User: The target is the Co-chaperone DjlA N-terminal domain-containing protein from Spirosomataceae.

Target sequence: MLAFYQQLGKVFYGIAHVDGTVRFDEVEKLDTIVKNHWLPLEDTFDEFDTDSAYQIEIVFSWLNENDWDQSSILSDFKDYIKEHPKLFSKANRQLIYDTAEQIAESFHGMNKKEKSYLIELGHLLDD

Starting binder sequence: LEEEYFEVKEEFDENFSKWTKLQEEYKKTDKSDKEKRKEIKEKIRKQIKILIKLMEELRSLREKIKNQ

Co-folded model of the target and the binder:
Amino acid sequence: MLAFYQQLGKVFYGIAHVDGTVRFDEVEKLDTIVKNHWLPLEDTFDEFDTDSAYQIEIVFSWLNENDWDQSSILSDFKDYIKEHPKLFSKANRQLIYDTAEQIAESFHGMNKKEKSYLIELGHLLDD
Amino acid sequence: LEEEYFEVKEEFDENFSKWTKLQEEYKKTDKSDKEKRKEIKEKIRKQIKILIKLMEELRSLREKIKNQ
Repeated sequence: MLAFYQQLGKVFYGIAHVDGTVRFDEVEKLDTIVKNHWLPLEDTFDEFDTDSAYQIEIVFSWLNENDWDQSSILSDFKDYIKEHPKLFSKANRQLIYDTAEQIAESFHGMNKKEKSYLIELGHLLDD
Repeated sequence: LEEEYFEVKEEFDENFSKWTKLQEEYKKTDKSDKEKRKEIKEKIRKQIKILIKLMEELRSLREKIKNQ
């Protein structure tokens, strides 16, 4: 399934939209993290070329432009992890969590809704 | 400026739909048909590059609208 980076785009939209609005600071933070941390991981997922991590931002942007309901995002992600365990190395789990945390902190620190989302995400990513 | 934003957004949404349809076509194509799968993958790769450009245009237009 061509879905790994697309699932990450959904998960990161979920933390950015948890308050009902995506802030400019969160969009800029995601772009920075994708360029600095996800694109350089240019691992041969045999199905993708060097531009595939941009799919994180493409999906994020589409969800944001269409004001997508984020309520099912983490439950869908849980199912995806179960179906694709080899994609979720310890390094990838840590980078996923760290990316979501940095997005949450990018606008005036972290509120209760963002903390709750991160706690749930951390449980899904934990062994 | 707002008219330009909505025109680019329409183009972005249209090309996002094309991208998802290509992904569905890839999944339905028999794994043994390697030439067809390669062809579809090349189309998907091109579609991603189009979407990146449109996404960047939307960001630029949003910034300009904010700074009016």

All structures and binding effects here are inferred by computation, not observed in experiments.

What does Q23T+K41M do to the binder?

Advisor: It gives a poorer predicted binder. Binder Q23 loses its hydrogen bond to target Q6, while T23 and M41 both settle against target L2. The lost bond may matter, but the two replacements cannot be judged separately. The starting design stays.

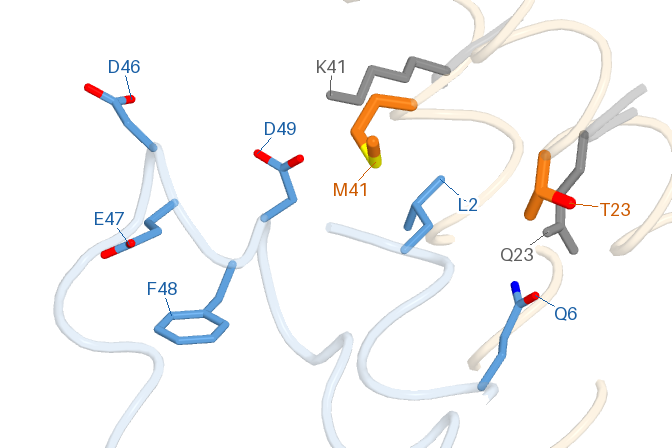
Q23T+K41M near target L2, Q6 and E47, with old side chains in gray, new ones in orange and target residues in blue. Dashes in these pictures mark polar contacts in a single prediction; a bond that most other predictions lack is treated as absent in the text.

User: What about R45N, in the binder's second helix?

Advisor: This design is predicted to bind more tightly and becomes the best design so far. Arginine forms a salt bridge with target D49, whereas asparagine only grazes the target loop at F48 and D49. The contacts do not explain the gain, though a short, neutral side chain may fit this loop more easily.

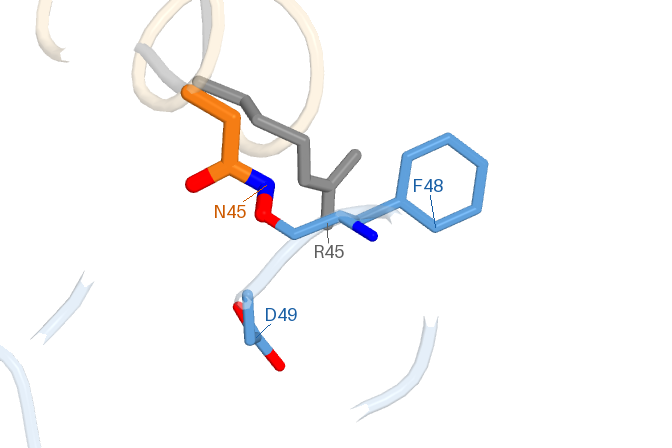
R45N beside target F48 and D49.

User: Keeping N45, what happens with I48K?

Advisor: It is predicted to be severely damaging and is dropped. Isoleucine rests against target Q55. Lysine only brushes target F48, D49, D51, S52 and I58, forming no salt bridge with either aspartate. A long, charged side chain is probably costly to accommodate here without a partner.

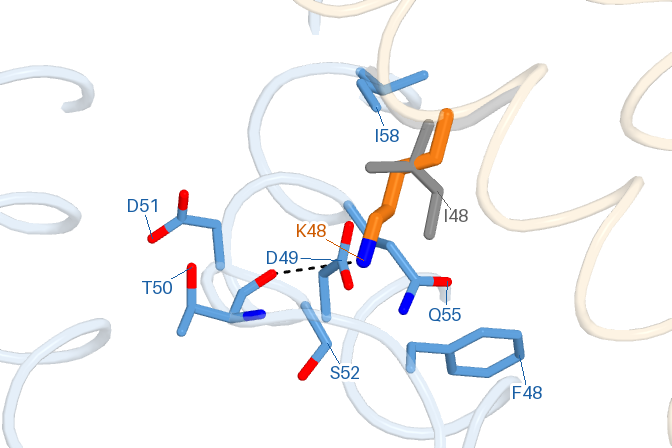
I48K among target F48, D49, D51, Q55 and I58.

User: How does Y5E+E42D fare?

Advisor: The pair is predicted to bind more weakly than the best design so far. Binder Y5 gives up its hydrogen bond to target E65, and position 42 loses a faint contact with target F48. Neither new side chain holds a contact, and this step cannot show which is responsible.

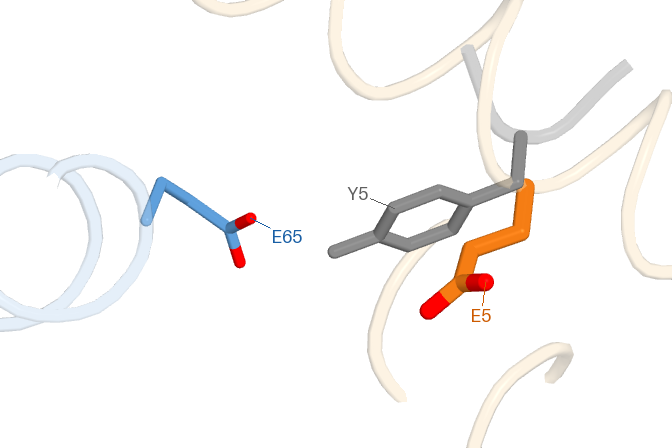
Y5E near target E65.

User: And N45Y?

Advisor: The result is a poorer predicted binder, so N45 stays. Tyrosine lies against target L2, F48 and D49 and hydrogen-bonds to D49, far more contact than asparagine makes. Since arginine also does less well, this site seems to prefer a small side chain to extra contacts.

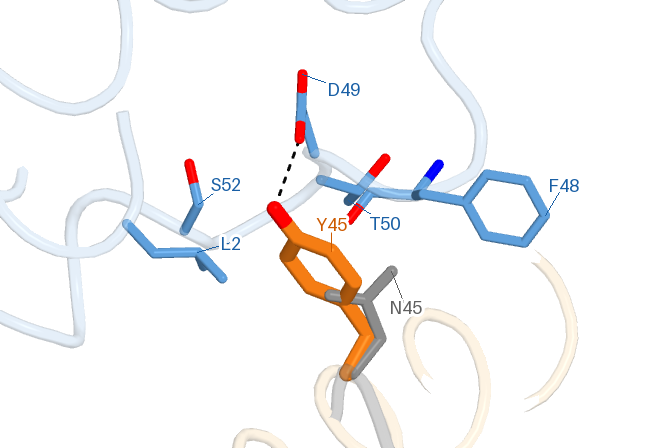
N45Y beside target L2, F48 and D49.

User: What comes of D13N+E56Y?

Advisor: Together they are predicted to be advantageous, making a new best design so far, which retains N45. In the first helix, N13 keeps the hydrogen bond to target N66 and adds one to W62. In the second, E56 has no lasting contact, but Y56 hydrogen-bonds to target D31 and K35 and leans on D31 and Y54.

Binder K9 also gains a hydrogen bond to the backbone of target E65, and binder R59 packs against target D31. Both replacements remove negative charge facing an acidic target, which may help, but neither can take the credit alone.

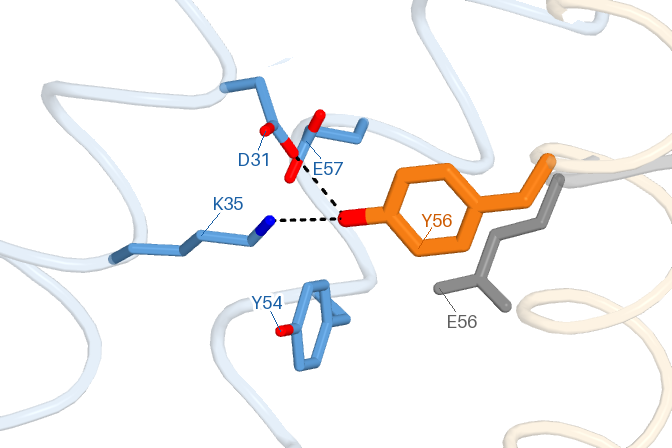
E56Y with target D31, K35, Y54 and E57.

User: What does W19T+L51Y do to that design?

Advisor: It makes a far poorer predicted binder and is discarded. Beforehand, W19 spans target Q6, Q55, I58 and V59, and L51 also presses on I58. Afterwards, the binder cannot be placed reliably, so the new contacts are unknown. Losing the large ring, crowding I58 with tyrosine, or both could be the cause.

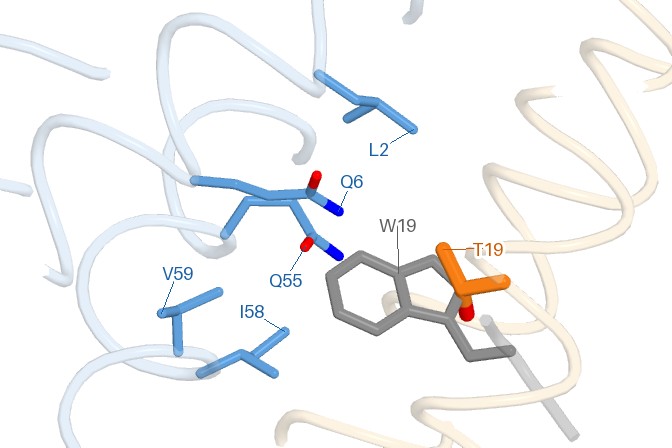
W19T with target Q6, Q55, I58 and V59.

User: What about F16S, in the first helix?

Advisor: Binding is predicted to be weaker, so F16 stays. Its ring covers the hydrophobic patch of target I58, V59 and W62, while serine scarcely reaches W62. Binder N13 also loses its hydrogen bond to W62. A small polar residue probably leaves this patch poorly covered.

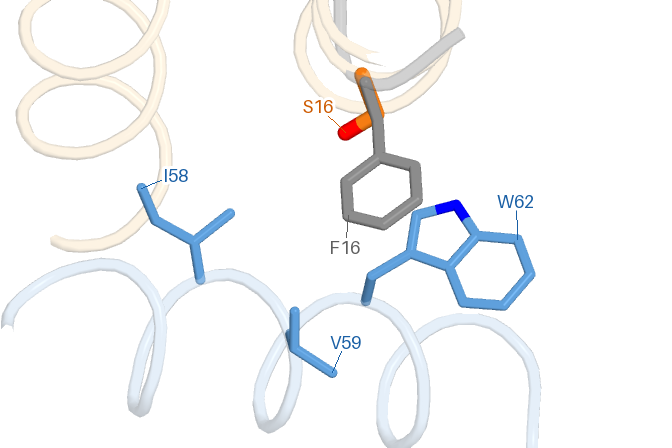
F16S facing target I58, V59 and W62.

User: Does the binder's L58V make a difference?

Advisor: It is predicted to be tolerated, with no gain, so L58 remains. Valine sits against target E65 just as leucine does, although binder R59 no longer packs against target D31. Either aliphatic side chain seems to suffice.

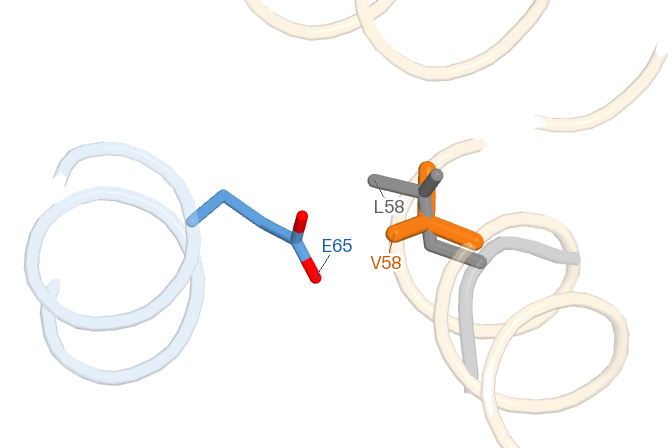
L58V against target E65.

User: And I48V?

Advisor: Predicted binding is about the same, and I48 stays. Valine loses the packing on target Q55 and only skims D51 and I58. That suggests lysine's large penalty comes from its charge or length more than from the missing Q55 contact.

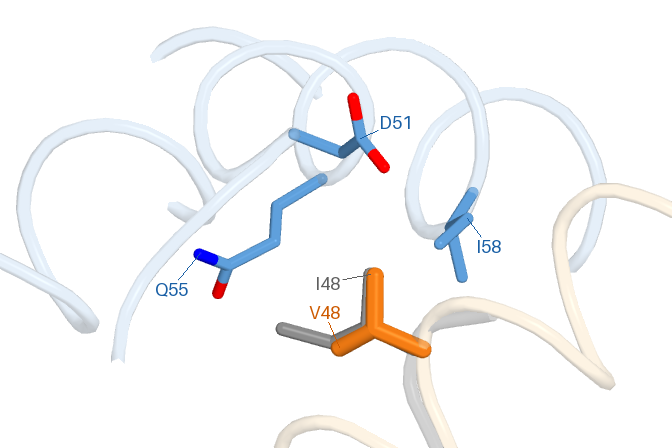
I48V near target D51, Q55 and I58.

User: How about Y5Q+E63T?

Advisor: The pair is predicted to be tolerated but is not adopted. Q5 loses tyrosine's hydrogen bond and packing with target E65, and T63 keeps only a trace of glutamate's contact with target F24. These contacts at the ends of the binder appear dispensable.

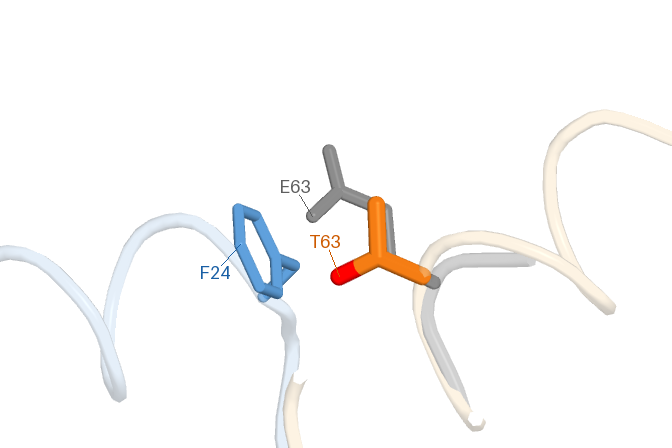
E63T near target F24.

User: What is the effect of E42Y?

Advisor: Predicted binding hardly changes, so E42 stays. Neither glutamate nor tyrosine holds a contact with the target here, which fits a position outside the working interface.

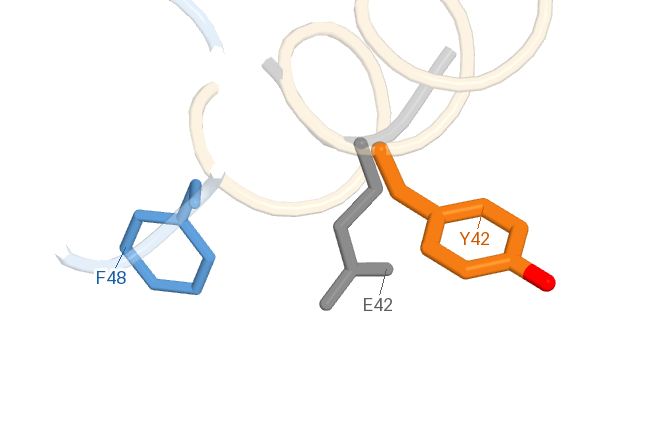
E42Y with target F48.

User: What happens with Y5D+Y56M?

Advisor: The design is predicted to bind about as tightly as the best design so far, which stands. D5 loses the contacts with target E65. M56 only grazes target D31 and K35, giving up tyrosine's hydrogen bonds and packing, and binder R59 stops packing against D31.

Those contacts therefore seem unnecessary. The earlier gain from D13N+E56Y may owe more to N13 or to removing E56, though neither is tested alone. Tolerance of aspartate at position 5 also weakens a simple charge-repulsion explanation for Y5E+E42D.

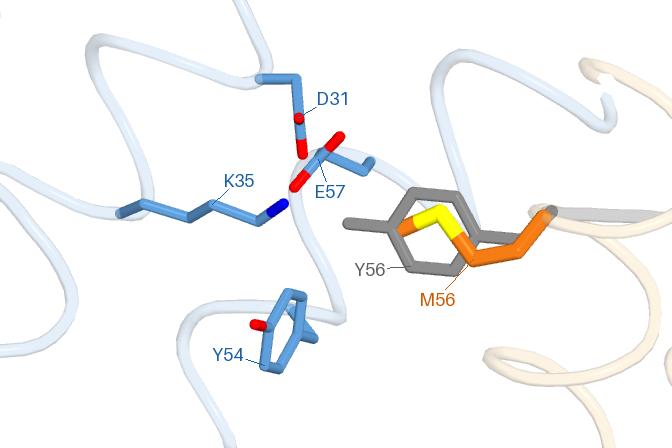
Y56M with target D31, K35, Y54 and E57.

User: And F16Y?

Advisor: Tyrosine is predicted to be tolerated without improving on F16, which is kept. It still covers target I58 and W62, though not V59, and binder N45 now rests on target D49. Set beside the serine result, this suggests that the ring's bulk is what counts.

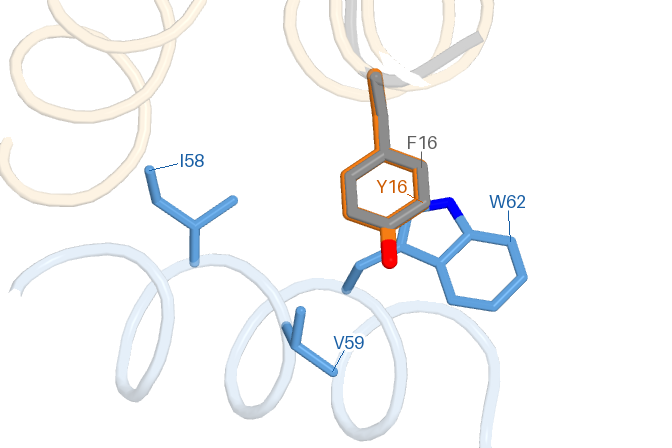
F16Y facing target I58, V59 and W62.

User: What does K9R do?

Advisor: It leaves predicted binding essentially unchanged, so K9 stays. Arginine still lies along target E65 but lacks lysine's hydrogen bond to its backbone, while binder I52 gains contact with target D51. Either long, basic side chain appears to serve.

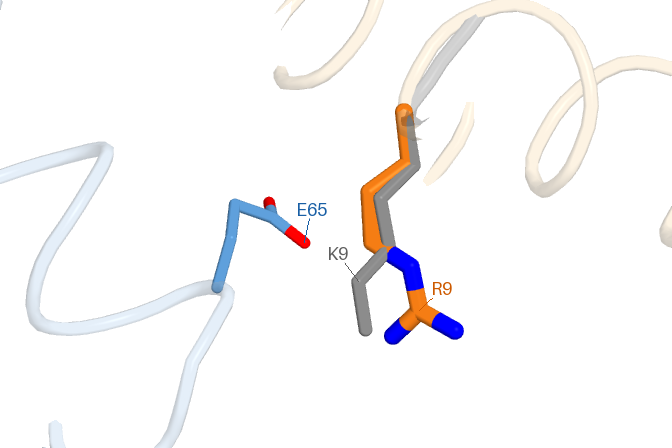
K9R beside target E65.

User: How does W19L+E42K turn out?

Advisor: This pair is predicted to be damaging and is not kept. Leucine just reaches target Q55, losing tryptophan's broad contact with Q6, Q55, I58 and V59, and a new hydrogen bond from binder Q23 to target Q55 does not compensate. Position 42 makes no stable contact before or after, so the smaller residue at 19 is the likelier cause, although it is not isolated.

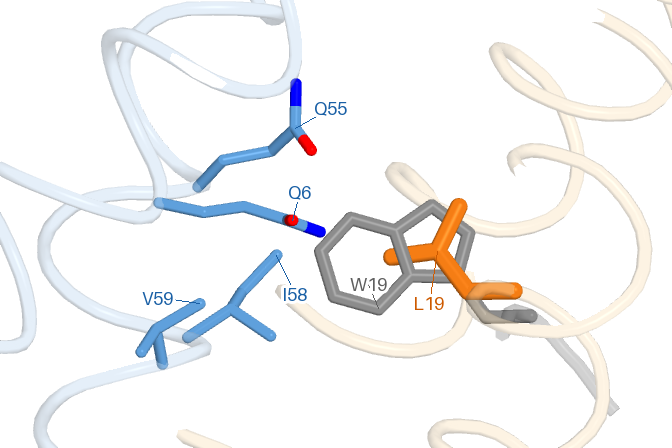
W19L with target Q6, Q55, I58 and V59.

User: What about K49S?

Advisor: Predicted binding is neither tighter nor weaker, and K49 remains. In the best design so far, lysine only brushes target T50, so little is lost when serine makes no lasting contact.

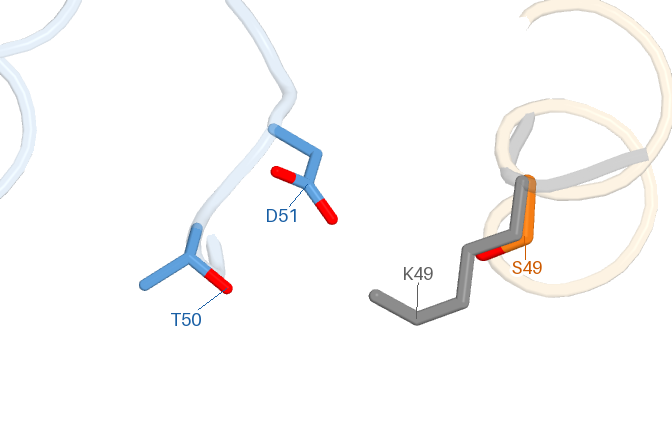
K49S near target T50 and D51.

User: And K49H?

Advisor: Histidine is predicted to be tolerated, with no advantage, and is not adopted. It trades lysine's faint touch on target T50 for packing and a hydrogen bond with D51. Lysine, serine and histidine all perform alike, so this loop contact seems to add little.

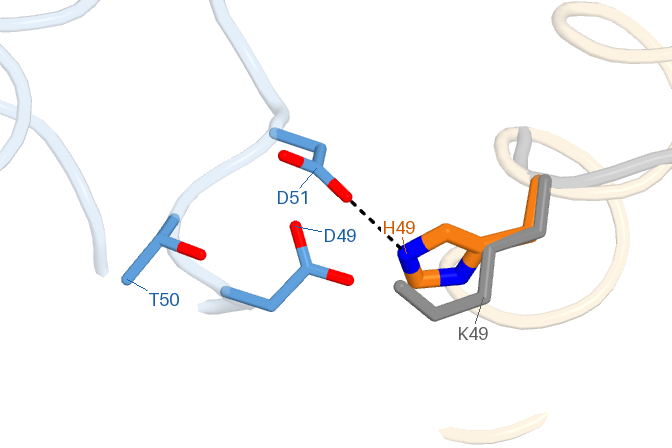
K49H beside target D49, T50 and D51.

User: Which design is best overall, and what does this target want from a binder?

Advisor: The best carries D13N+R45N+E56Y and is a better predicted binder than the start, with a confidently modelled interface.

Final sequence: LEEEYFEVKEEFNENFSKWTKLQEEYKKTDKSDKEKRKEIKEKINKQIKILIKLMYELRSLREKIKNQ

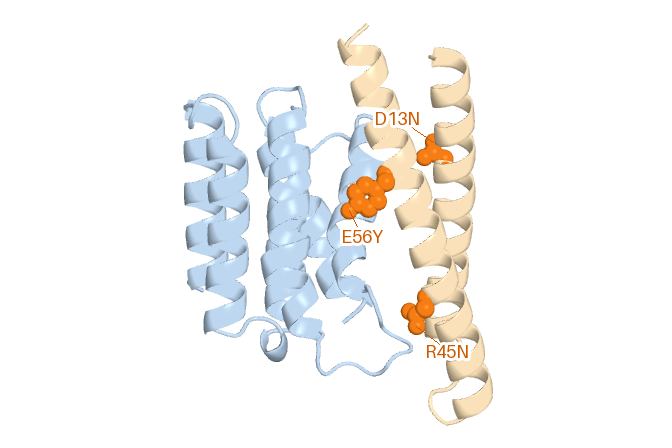
The final complex, with the target in pale blue, the binder in pale orange and side chains that differ from the start as orange spheres.

The predictions favor large aromatic side chains over the hydrophobic patch at target I58, V59 and W62: phenylalanine or tyrosine at binder position 16, and probably tryptophan at 19. Binder F12, L51, I52 and M55 extend this packing, and binder R59 and R62 form salt bridges with target D31, E57 and E65, though none of these is tested alone.

They also favor isoleucine or valine at binder position 48 and a small polar residue at 45, where asparagine hydrogen-bonds to the backbone of target F48 in the final model. N13 with an uncharged residue at 56 suits the target better than the original acidic pair. Binder positions 5, 9, 42, 49, 58 and 63 each accept some substitution.

The predictions argue against shrinking the rings at 16 and 19, placing lysine at 48 or bulk at 45, and assuming that extra contacts mean tighter binding.